# Editing a nanobody against a thioredoxin-like protein

The starting design is a nanobody that sits against a mostly helical patch of a thioredoxin-like fold domain-containing protein from Geomicrobium.

Target sequence: MIAELSEQQFNEYERGYVLVVSPFCYTCQIAERFVYEASKVCGIEGSVYKINLQLTKHVAEKEQIMSVPTLLYKDGEHRERLVTMKSVLNVVHWMSAREEEH

Starting nanobody: QVQLVESGGGSVQAGGSLRLSCAASGVTSEIYAMGWFRQAPGKQREFVAAIKWNSGRTYYADSVKGRFTITRDNAKNTMYLQMDSLKPEDTAVYYCNADASVTDRETEDYWGQGTQVTVSS

Predicted complex (target, then binder):
């Protein structure tokens, strides 16, 4: 559903959303569904990716990722994050607020 | 504590119309967005439509675009879904959902109990 980035691709990704997940995290599957559906609602599917925390340890360290799932918004060096994804509507609200600010 | 109450469900023949309402009570702070979801027997709950409370910006699932219209009445804390050109595949329990503030920047999602919509061919 959501395309996965390598560590290098994450570092080159300038602006958009990255869902941080782990392979053994069932709540990450739920969060991925919410994020995917919200991206469709907001019309921004091409701006949403995921990374596997176990394959991107330097990213986790640098970005100070403390839990999964985490939805990260990046814009150059700017960072915002959502660590509790309760529903599709909750994610729509969060994403649309970032989109409206730009 | 926010409570959501849906109404307006019922049975209608294909091609017909229904209007759903969702009234929010117990709102002591700000509603950010409200929306409709639906669940048909044996299927997962799916997004139908949403409205940003302040701006009024609307969002629709592709399957309902052009047939359904979401609106709100800020004074009544009430959201509506006008459903036209109904199809049998629209048959589902429709749930109201709200994303509203609880404290400063913290939010909570609230769900109604659902209202049945049945569209017969």
């Amino acid at each position: 559903m959501i395309a996965e980035l390598s560590e290098q691709q994450f570092n080159e990704y300038e602006r958009g959303y990255v869902l941080v997940v782990s392979p053994f995290c069932y709540t990450c599957q739920i969060a991925e569904r919410f994020v995917y559906e919200a991206s469709k609602v907001c019309g921004i599917e091409g701006s949403v990716y995921k990374i596997n925390l176990q394959l991107t340890k330097h990213v986790a360290e640098k970005e100070q990722i403390m839990s999964v799932p985490t939805l990260l918004y990046k814009d150059g060096e700017h960072r915002e994050r959502l660590v509790t994804m309760k529903s599709v509507l909750n994610v729509v609200h969060w994403m649309s607020a970032r989109e409206e600010e730009h | 504590q926010v409570q959501l109450v849906e109404s307006g469900g019922g049975s209608v023949q294909a091609g017909g119309s229904l209007r759903l309402s969702c009234a929010a009570s117990g709102v002591t702070s700000e509603i950010y967005a409200m929306g409709w979801f639906r669940q048909a027997p044996g299927k997962q709950r799916e997004f139908v439509a949403a409205i940003k409370w302040n701006s009024g910006r609307t969002y629709y699932a592709d399957s309902v675009k052009g047939r359904f219209t979401i609106t709100r009445d800020n004074a009544k804390n009430t959201m509506y879904l006008q459903m036209d050109s109904l199809k049998p595949e629209d048959t589902a329990v429709y749930y109201c959902n709200a994303d509203a503030s609880v404290t400063d920047r913290e939010t909570e999602d609230y769900w109604g109990q659902g209202t049945q919509v049945t569209v017969s061919s």

Numbering is sequential along each chain, with no antibody scheme applied. All structures and outcomes here are computed, and none has been confirmed by experiment.

The binder's A33, F37, N97 and D99 gather around target L89, while its F47 and Y59 meet target V41. Binder Y32 rests against target H93, and binder K52 reaches target S96 and E100. The binder's CDR3 makes polar contacts with the target loop at K86 and S87.

## 1. What do M34N and N97M do together?

Computed binding goes down. In the starting design, M34 in CDR1 grazes target L89 and N97 in CDR3 lies against it. The variant has no reliable pose. Methionine might suit a leucine neighbor, but its effect cannot be separated from that of making the usually buried position 34 polar.

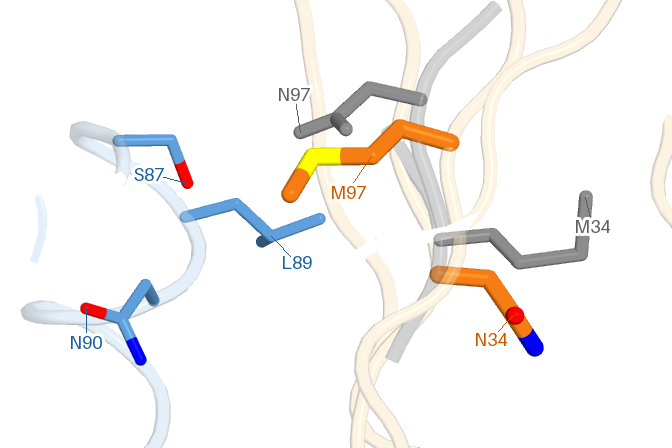
N97M and M34N near target S87, L89 and N90, with old side chains gray, new ones orange and target residues blue. The close-ups each come from a single predicted structure, whose polar contacts are dashed; the discussion ignores those that don't recur across predictions.

## 2. How does G35R fare?

It is predicted to destabilize the complex. G35 in CDR1 only brushes target L89, and with arginine the binder has no dependable placement. A long, charged side chain probably fits poorly beside this leucine.

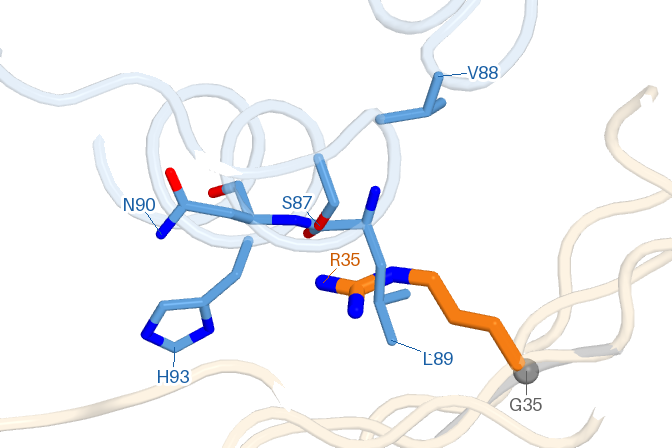
G35R laid onto the earlier design's pose, with target S87, V88, L89, N90 and H93.

## 3. What follows from E108K?

This edit is computed to be unfavorable. E108 in CDR3 forms a salt bridge with target K86, whereas the variant's pose is uncertain. Reversing the charge likely turns attraction into repulsion.

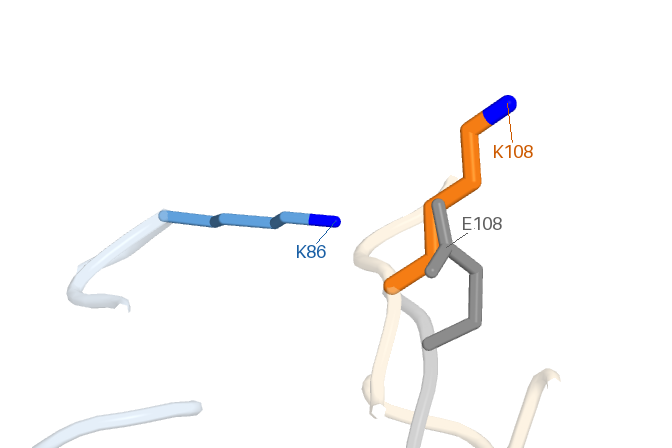
E108K beside target K86.

## 4. What about G35T?

It is predicted to be harmful. Glycine's faint contact with target L89 gives way to an unresolved pose. Since threonine and arginine both fare worse, there may be little room for a side chain here.

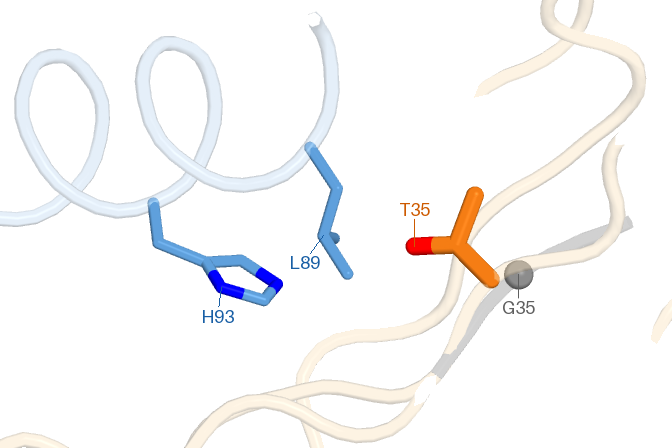
G35T near target L89 and H93.

## 5. What does Y32N change?

Computed binding goes up sharply, and this variant becomes the best design so far. Tyrosine and asparagine at this CDR1 position both rest against target H93, so the contacts do not explain the gain. A smaller polar side chain may simply settle more easily beside the histidine.

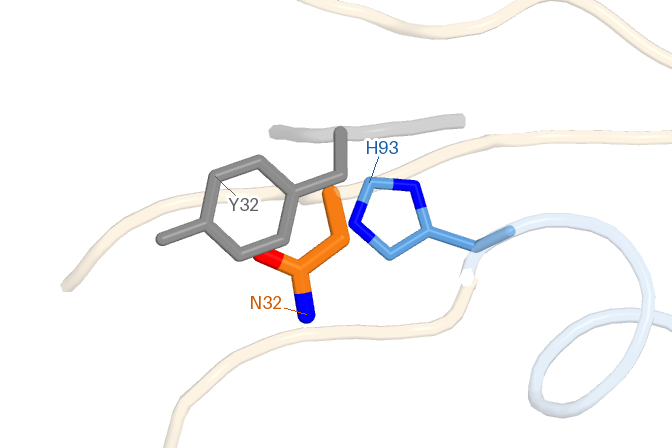
Y32N beside target H93.

## 6. With N32 in place, how does N97F do?

It is predicted to destabilize the complex greatly. N97 lies against target L89, but phenylalanine leaves the binding position in doubt. Although the ring is hydrophobic like leucine, it may be too bulky for this spot.

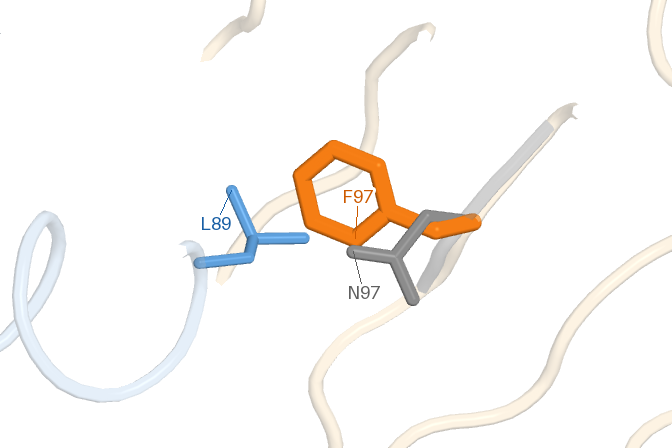
N97F laid onto the earlier design's pose, with target L89.

## 7. What is the effect of A50F?

Computed binding goes down steeply. A50 in CDR2 has only a glancing contact with target L89, and the variant finds no convincing pose. Added bulk again seems to crowd the leucine.

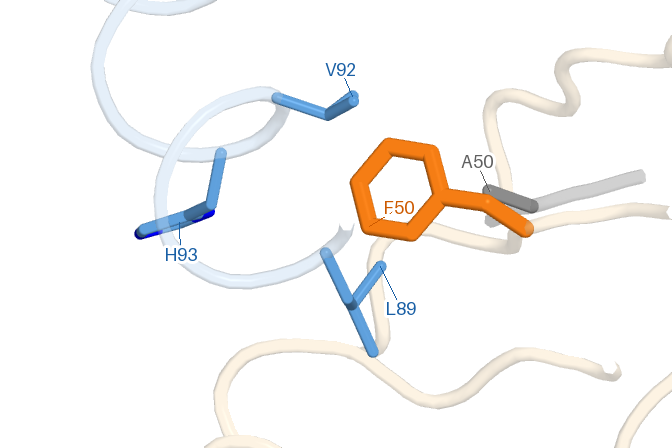
A50F near target L89, V92 and H93.

## 8. How do N32Y and D109E combine?

The pair is predicted to be very harmful. N32 contacts target H93, and D109 in CDR3 hydrogen-bonds to target S87; neither contact can be assessed in the poorly placed variant. Restoring tyrosine undoes the earlier gain, so the effect of the longer acid at 109 remains unknown.

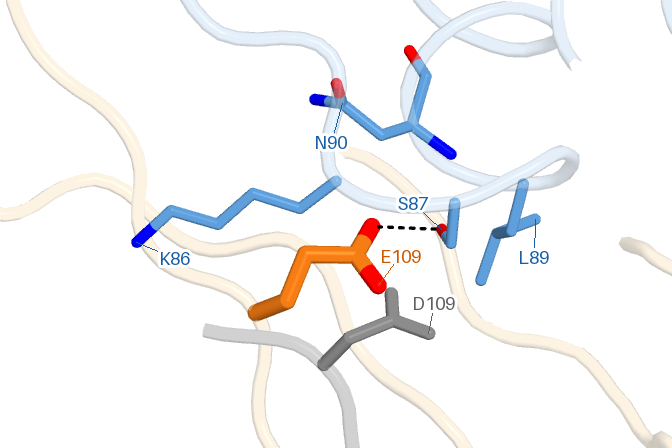
D109E near target K86, S87, L89 and N90.

## 9. What happens with Y59N?

It is computed to be highly unfavorable. In the best design so far, Y59 in CDR2 spans target V41, C42 and S96. With asparagine the pose becomes uncertain, perhaps because a short amide cannot cover this largely nonpolar patch.

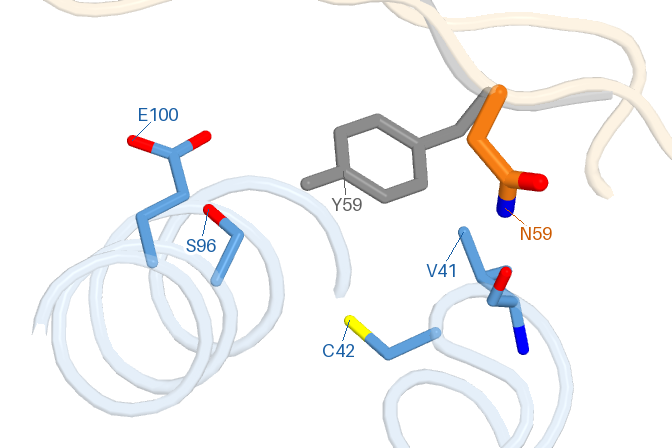
Y59N laid onto the earlier design's pose, with target V41, C42, S96 and E100.

## 10. What comes of M34P with K52R?

Computed binding goes down a long way, and no trustworthy pose emerges. Beforehand, M34 skims target L89, while K52 in CDR2 hydrogen-bonds to target S96 and forms a salt bridge with target E100. Arginine keeps the charge and proline could distort the strand, but neither edit is tested alone.

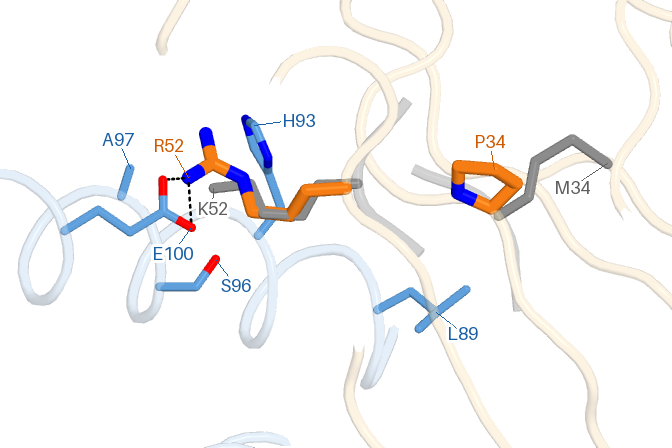
K52R and M34P with target L89, H93, S96, A97 and E100.

## 11. How does Y59M compare?

It is predicted to destabilize the complex severely. Tyrosine's fit against target V41, C42 and S96 yields to an ill-defined pose. Methionine is hydrophobic but flexible, which suggests that the ring's shape or hydroxyl matters too.

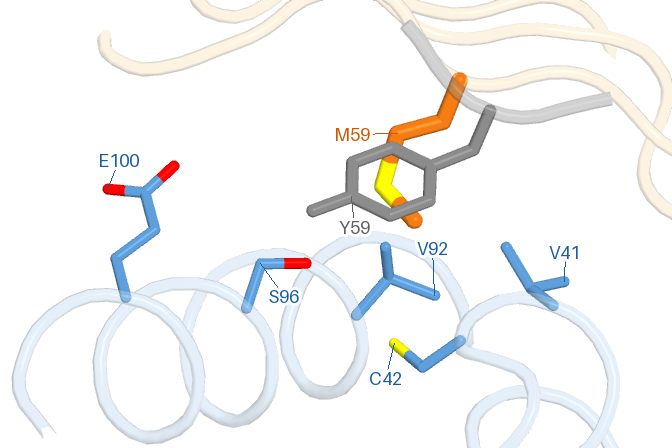
Y59M near target V41, C42, V92, S96 and E100.

## 12. What do A33R and K52S bring?

Together they are predicted to be highly harmful. A33 in CDR1 sits against target L89 and K52 reaches target S96 and E100, but the variant cannot be placed reliably. Arginine could crowd the leucine, and serine cannot form the salt bridge; either might contribute.

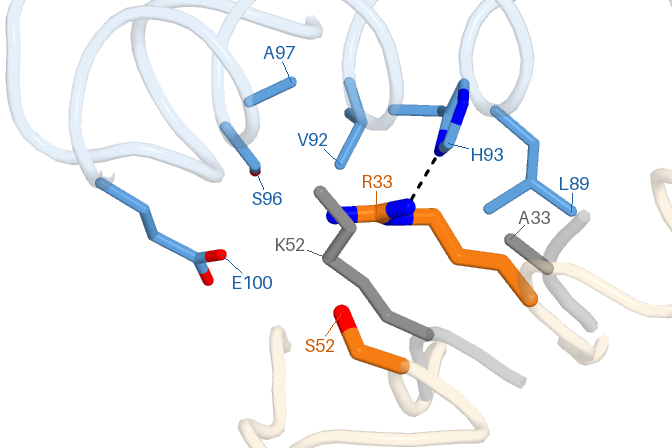
A33R and K52S with target L89, V92, H93, S96, A97 and E100.

## 13. Where does Y59K lead?

Computed binding goes down heavily. The ring that covers target V41, C42 and S96 is gone, and the pose is unsettled. A flexible, charged chain is probably a poor substitute on this surface.

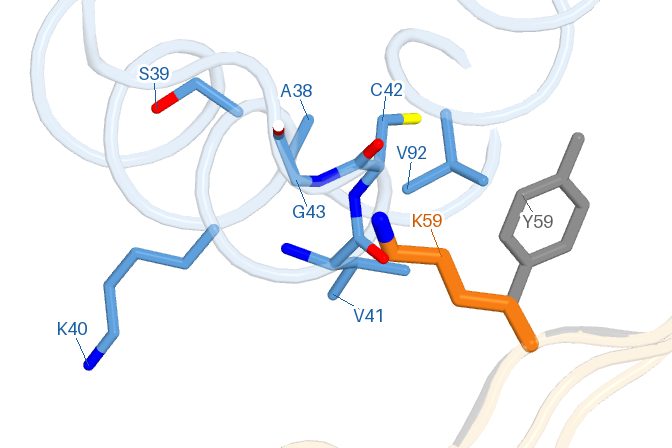
Y59K laid onto the earlier design's pose, with target residues including V41, C42 and V92.

## 14. What is the result of Y59P with D99G?

The combination is computed to be strongly unfavorable, with no clear pose. It removes both the ring over target V41, C42 and S96 and the CDR3 side chain beside target L89 and N90. Both edits could also disturb the backbone, and their shares are unknown.

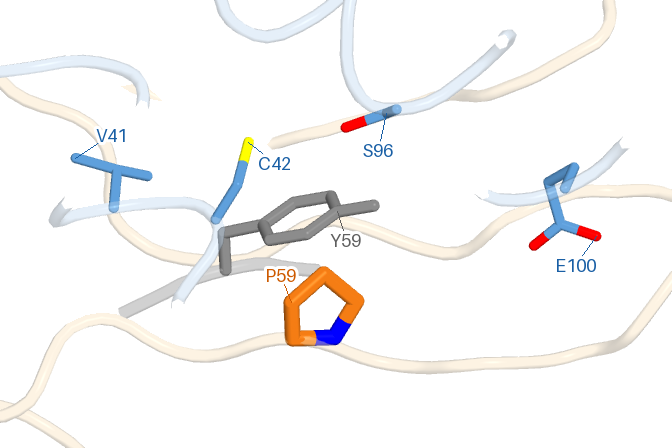
Y59P near target V41, C42, S96 and E100.

## 15. How do N32S and Y59W perform?

Computed binding goes down, though a pose is retained. S32 meets target H93, as asparagine does. W59 keeps target V41 and S96 but trades C42 for V92. Elsewhere, binder Q44 gains a hydrogen bond to target R33, and binder F47 reaches target V88. Binder D99 loses target N90, and binder D109 loses its hydrogen bond to target S87. The binder may have shifted at CDR3's expense, though either edit could be responsible.

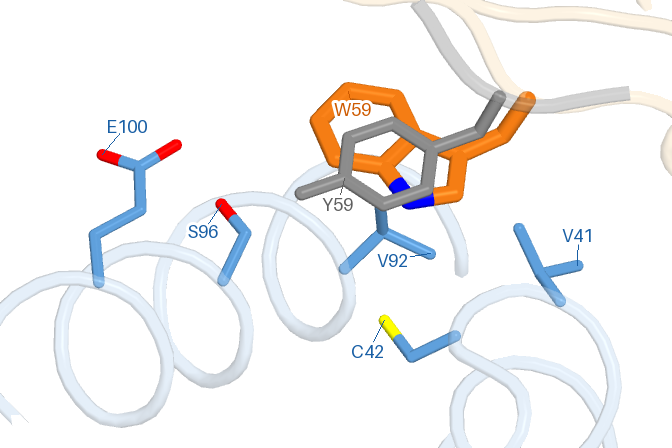
Y59W near target V41, C42, V92, S96 and E100.

## 16. What does pairing G35R with E108D do?

It is predicted to destabilize the complex substantially. G35 lies just within reach of target L89 and E108 pairs with target K86, but the variant's placement is doubtful. G35R is already unfavorable alone in the starting design, so this says little about the shorter acid.

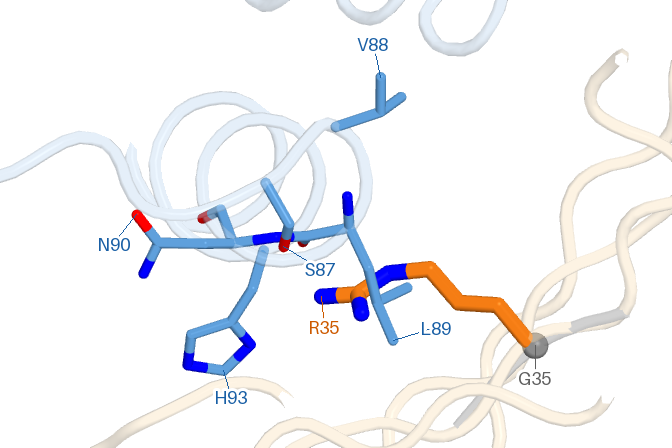
G35R laid onto the earlier design's pose, with target S87, V88, L89, N90 and H93.

## 17. What happens with K52I and R105D?

Computed binding goes up sharply, and both edits are kept. I52 gives up lysine's hydrogen bond to target S96 and salt bridge with target E100, and instead nestles against target H93 and S96. Binder Y59 gains contact with target V92 and a hydrogen bond to S96. Position 105 in CDR3 has no steady target contact before or after. Closer packing along the helix may outweigh an exposed salt bridge, but the charge reversal at 105 could also contribute.

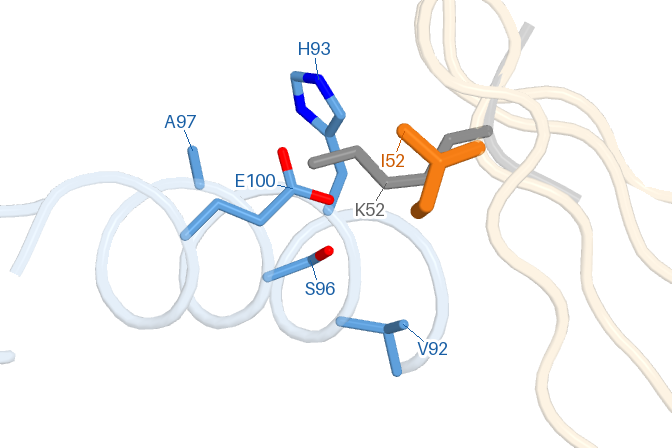
K52I near target V92, H93, S96, A97 and E100.

## What does this target want from a binder?

The best design overall carries Y32N, K52I and R105D. Its interface is confidently modelled, and its predicted binding is far better than at the start.

Final nanobody: QVQLVESGGGSVQAGGSLRLSCAASGVTSEINAMGWFRQAPGKQREFVAAIIWNSGRTYYADSVKGRFTITRDNAKNTMYLQMDSLKPEDTAVYYCNADASVTDDETEDYWGQGTQVTVSS

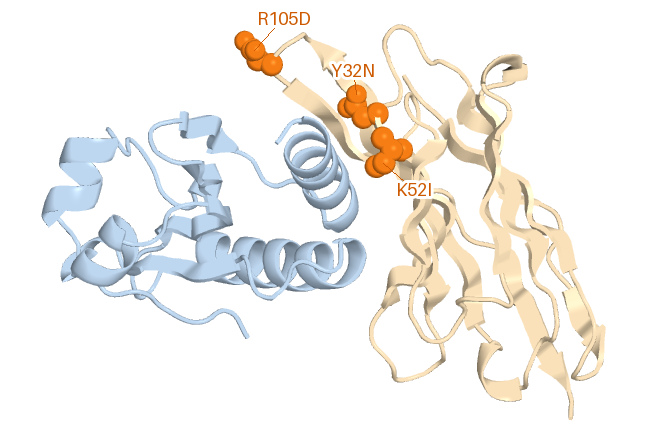
The whole final complex, with the target pale blue, the binder pale orange and side chains that differ from the start as orange spheres.

The predictions favor compact residues around target L89: binder A33, G35, A50, N97 and D99. Binder F37 and F47 supply hydrophobic cover for target V88 and V41. Tyrosine is preferred at binder position 59, where it spans target V41, C42, V92 and S96 and hydrogen-bonds to the serine.

Beside target H93, the predictions favor asparagine over tyrosine at binder position 32. They also favor isoleucine at 52, at least alongside D105, so the salt bridge to target E100 appears dispensable. In CDR3, the favored design keeps acidic E108 opposite target K86, with D109 and T107 hydrogen-bonding to target S87 and N90.

The changes to avoid, by these predictions, are added bulk around target L89, a positive charge facing target K86, and loss of the aromatic ring at binder position 59.